# Mutating a nanobody against a TipAS antibiotic-recognition domain

A positively charged arginine stood on one helix of the target, beside a patch rich in aromatic side chains. The target was a TipAS antibiotic-recognition domain-containing protein from Pseudonocardiaceae, and the binder was a nanobody. All structures and binding outcomes here were computed, not measured.

Target sequence: MQPDTPSSIHRLDPDEAVQDATALVGHLDPDSTERLDGSQHPTPARLGHDWNRISATIADFCAARVPVDDARVQEVIHDHYRWICHFWTPDRDSYVRLANLYVNQPKFRKRIERKKPAGTATYLKDAMLAYASTHLH

Starting nanobody: EVQLVESGGGLVQAGGSLRLSCVASGINGFDLLSAWYRQPPGNERDWVATIFIVFTRNADSVKGRFTVSRDNAKNTLYLQMNSLEPEDTATYYCWDYQHGIWGQGTLVTVSS

Residues were numbered sequentially along each chain, not by an antibody scheme. Each design was made from, and compared with, the best so far, called the baseline.

## Q98D

The binder's Q98, in CDR3, only grazed that arginine, target R111. With Q98D, the nanobody was predicted to bind more strongly. The aspartate packed against R111 and formed salt bridges with target R111 and R114, so complementary charge probably explained the gain. This design became the baseline.

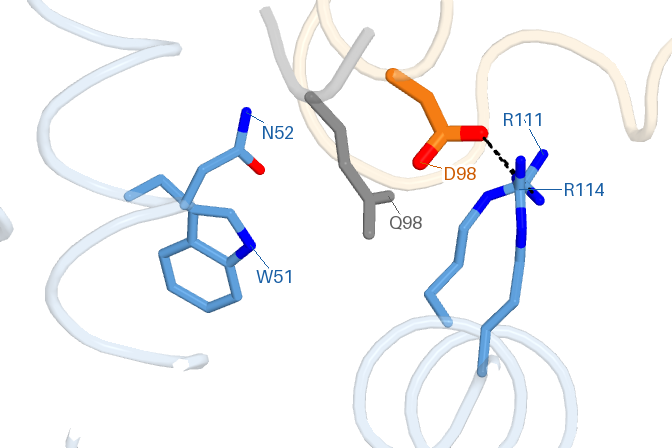
Q98D near target W51, N52, R111 and R114, with the old side chain gray, the new one orange and target residues blue. Only one of the repeated predictions is pictured each time, with dashes for its possible hydrogen bonds; the discussion ignores those that don't recur across predictions.

## V54F and D98V

Binder V54, in CDR2, rested on target A21 and V25, while D98 paired with the arginines. Predicted affinity was lowered sharply by V54F with D98V. No reliable pose emerged. Crowding at 54 or lost charge at 98 could have been responsible, and neither mutation was kept.

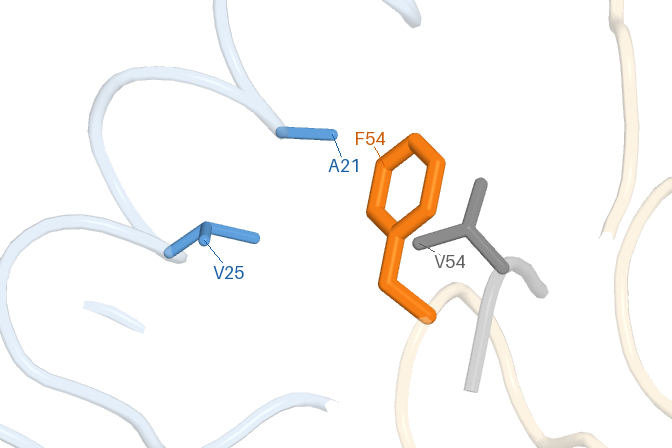
V54F beside target A21 and V25.

## Y97A

The binder's Y97, in CDR3, lay against target G48. On mutation to alanine, computed binding stayed about where it was. A97 scarcely reached G48, while binder L32 picked up target R111. The ring apparently contributed little net benefit in this pose, and the baseline kept its tyrosine.

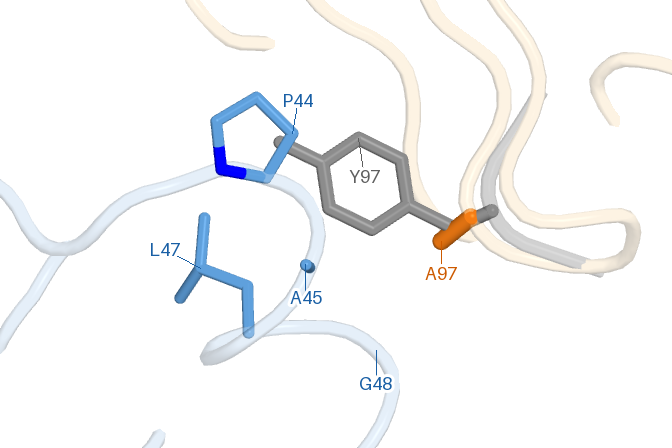
Y97A near target P44, A45, L47 and G48.

## L33P and F55V

Binder L33, in CDR1, touched target L47, and F55, in CDR2, covered target L24, V25, L28 and W88. Modelled binding with L33P and F55V worsened. In a shifted pose, P33 met target W83 and F87, and V55 retained only V25 and W88. Proline may have constrained the loop unfavorably, but its effect was not isolated. Both mutations were dropped.

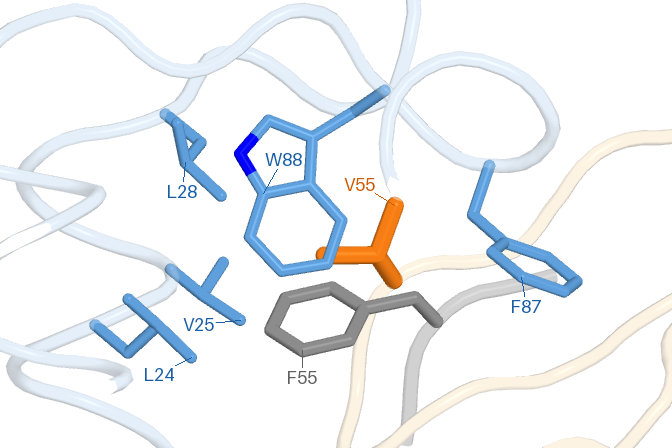
F55V among target L24, V25, L28, F87 and W88.

## F52K and D98E

The binder's F52, in CDR2, nestled among target W51, W83, I84, F87 and Y102, and D98 bridged to R111 and R114. Together, F52K and D98E greatly weakened predicted binding. The model found no convincing pose. Glutamate preserved the negative charge, so placing lysine in a hydrophobic pocket seemed the likelier culprit, although the longer acid could also have mattered. The baseline stood.

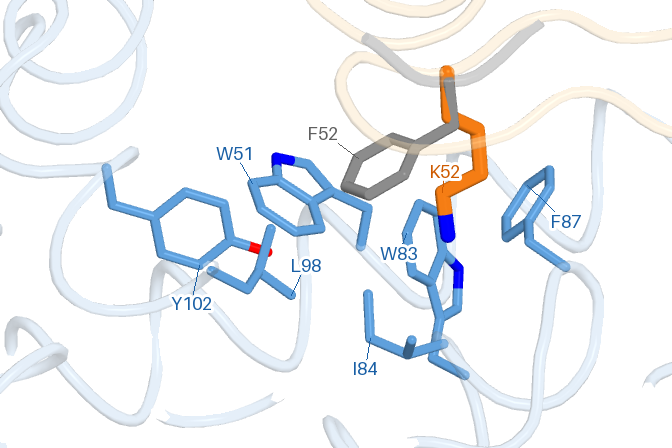
F52K laid onto the earlier pose, with target W51, W83, I84, F87, L98 and Y102.

## L33M

Binder L33 packed against target L47. The L33M variant was predicted to bind less tightly than the baseline. Methionine touched target F87 instead, the pose moved, and binder F52 lost target W51. The longer, more flexible side chain may have seated the neighboring loops less well, so leucine stayed.

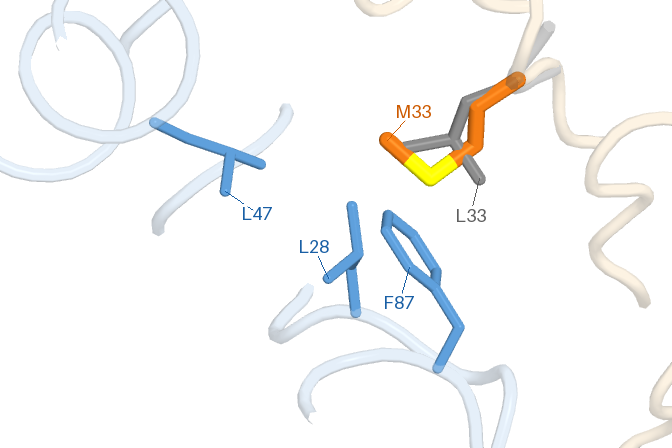
L33M near target L28, L47 and F87, with the old binder laid onto the new pose.

## F52V and D98F

Binder F52 still filled the aromatic pocket, and D98 still paired with the target's arginines. With F52V and D98F, the nanobody was expected to bind far less strongly. No pose could be trusted. Valine was probably too small for the pocket, and phenylalanine could not form salt bridges, but the two costs could not be separated. Neither mutation was retained.

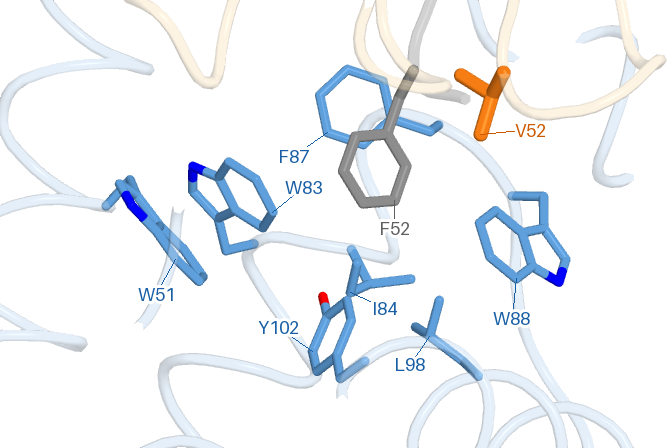
F52V amid target W51, W83, I84, F87, W88, L98 and Y102.

## D31Q and R57N

The binder's D31, in CDR1, touched target K107 and formed a salt bridge with R111. Its R57, in CDR2, lay on target H41 and hydrogen-bonded to the H86 backbone. Relative to the baseline, D31Q with R57N lowered computed affinity.

The pose shifted, with Q31 hydrogen-bonding to K107 and N57 resting on target W88. Binder D98 also lost its bridge to R114. The neutral amides apparently did not make up for the lost polar contacts, and both were discarded.

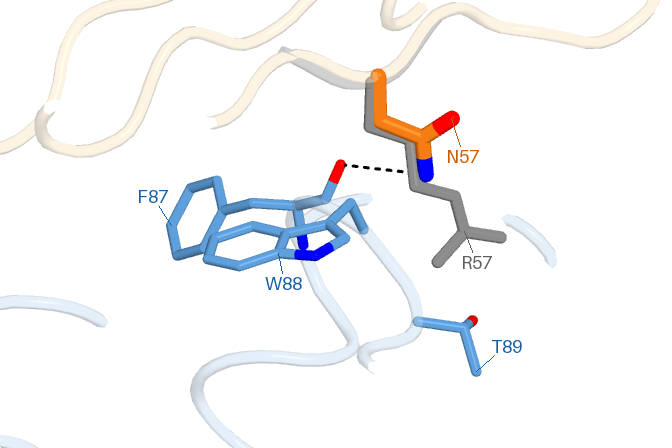
R57N near target F87, W88 and T89, with the old binder laid onto the new pose.

## L32F and F55H

Binder L32, in CDR1, leaned on target W51, and F55 spanned target L24, V25, L28 and W88. With L32F and F55H, predicted binding went up by a large margin.

F32 packed against both W51 and R111, as suits a flat ring that can lie against tryptophan or arginine. H55 kept V25 and W88. The binder also repositioned: its F52 traded W51 for W88, and its framework Y37 hydrogen-bonded to the backbone of target P42. Either mutation could have driven the gain, and both entered the baseline.

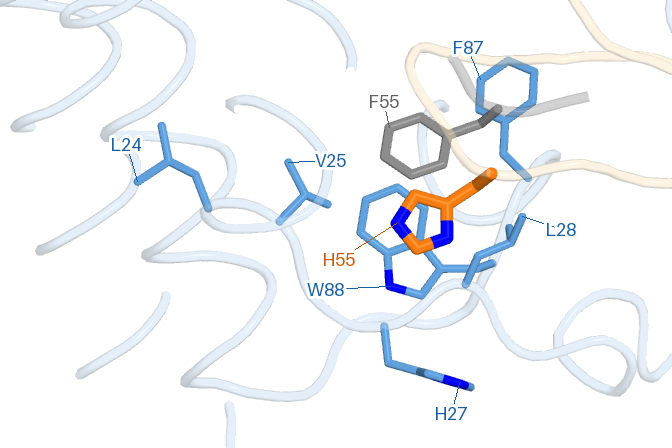
F55H beside target L24, V25, H27, L28, F87 and W88.

## H55L and D98Q

The binder's H55 touched target V25 and W88, and D98 now bridged only to R111. Modelled binding with H55L and D98Q worsened greatly.

L55 kept the same partners, while Q98 touched R111 with a hydrogen bond in place of the salt bridge. Binder D31 lost a bridge to target K107, and a new one between binder K63 and target E34 did not compensate. The missing charge at 98 was a plausible cause, though leucine may have contributed. The baseline was unchanged.

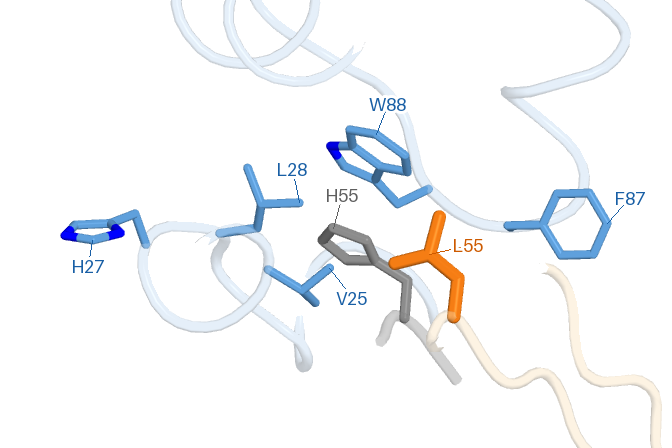
H55L beside target V25, H27, L28, F87 and W88.

## F32P and I53L

Binder F32 lay against target W51 and R111, and I53, in CDR2, against target L101 and F108. F32P with I53L weakened predicted binding. In an altered pose, P32 touched only F108, while L53 added target W88 to its partners. Losing the aromatic ring may have hurt, but either mutation could have been responsible. Neither was carried forward.

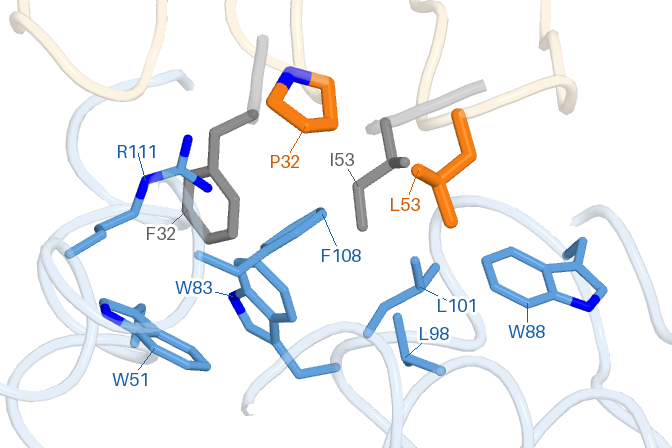
I53L and F32P among target W51, W83, W88, L98, L101, F108 and R111.

## I53L

Here only binder I53, which packed on target L101 and F108, was mutated. The I53L variant bound less tightly than the baseline in the model. Leucine touched the same residues, so the contacts did not explain the loss. The pose did shift, perhaps because isoleucine's branching near the backbone had helped position the loop. Isoleucine stayed.

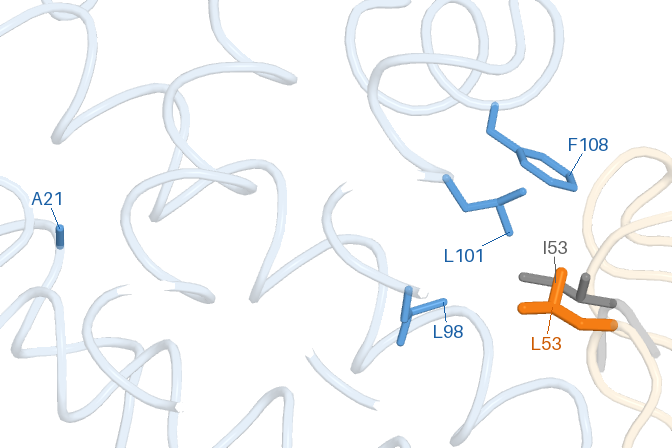
I53L near target A21, L98, L101 and F108.

## T56V and D98A

Binder T56, in CDR2, just brushed target F87, and D98 formed its salt bridge with R111. With T56V and D98A, the nanobody was predicted to bind much less strongly. V56 grazed target L28 and T33, while A98 touched R111 without any charge pairing. Since position 56 made so little contact, the lost acid was the likelier cause. Both mutations were set aside.

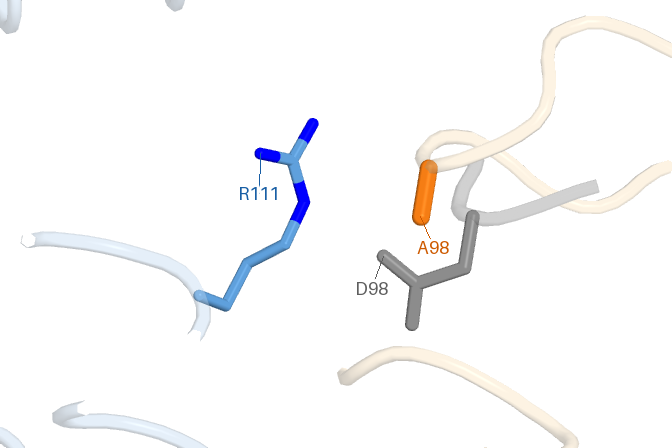
D98A beside target R111.

## D31G and F32Y

The binder's D31 packed on target K107 and F108 and bridged to K107 and R111, while F32 touched W51 and R111. Computed affinity was lowered by D31G with F32Y. Glycine made no lasting contact, and in the shifted pose Y32 met target A21, K107 and F108. Lost charge, a looser backbone or the added hydroxyl could each have displaced CDR1. The baseline remained.

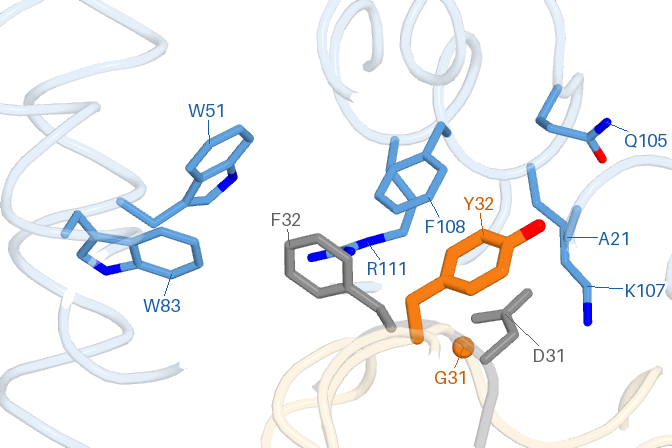
F32Y and D31G near target A21, W51, W83, Q105, K107, F108 and R111.

## N58Y and Y97F

Binder N58, in CDR2, only skimmed target L36. Y97 by now touched target G48, W51, N52 and R111, with a hydrogen bond to N52. With N58Y and Y97F, predicted binding went up.

Y58 remained peripheral. As the pose shifted, F97 packed against target L47, G48, W51 and W83. Removing the hydroxyl may have let the ring settle into more hydrophobic surroundings, although a role for N58Y was not excluded. Both mutations were kept.

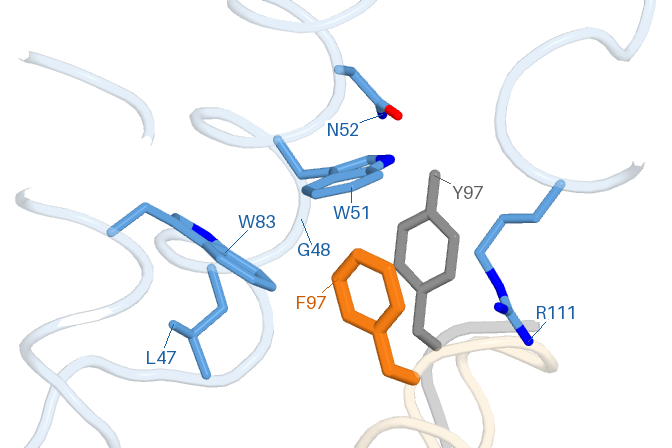
Y97F among target L47, G48, W51, N52, W83 and R111.

## What the target asked of a binder

That last design was the best overall. It carried L32F, F55H, N58Y, Y97F and Q98D, and was predicted to bind far better than the start, with a confidently modelled interface.

Final nanobody: EVQLVESGGGLVQAGGSLRLSCVASGINGFDFLSAWYRQPPGNERDWVATIFIVHTRYADSVKGRFTVSRDNAKNTLYLQMNSLEPEDTATYYCWDFDHGIWGQGTLVTVSS

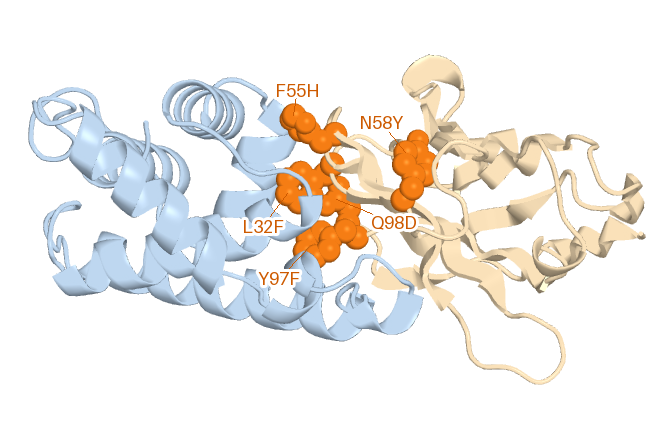
The final complex, with the target pale blue, the binder pale orange and side chains differing from the start as orange spheres.

The predictions favored aspartates at binder positions 31 and 98, facing the target's basic K107 and R111. Position 98 had the clearest support, because Q98D helped on its own. Beside these charges, they favored phenylalanines at binder 32 and 97 against target W51 and W83, and at 52 among target W83, I84, F87, W88 and L98.

The preferred design also had binder L33 on target W83 and F87, I53 on target L101 and F108, H55 on target W88, and R57 bonding to the backbone of target H86 and F87. Binder framework residues Y37 and W47 extended the interface to target P44 and H41, respectively.

The predictions disfavored designs that removed either aspartate or put a small or charged residue at binder 52, though those changes always came with a second mutation. Even the conservative L33M and I53L each lowered predicted binding, suggesting that side-chain shape mattered as well as hydrophobicity.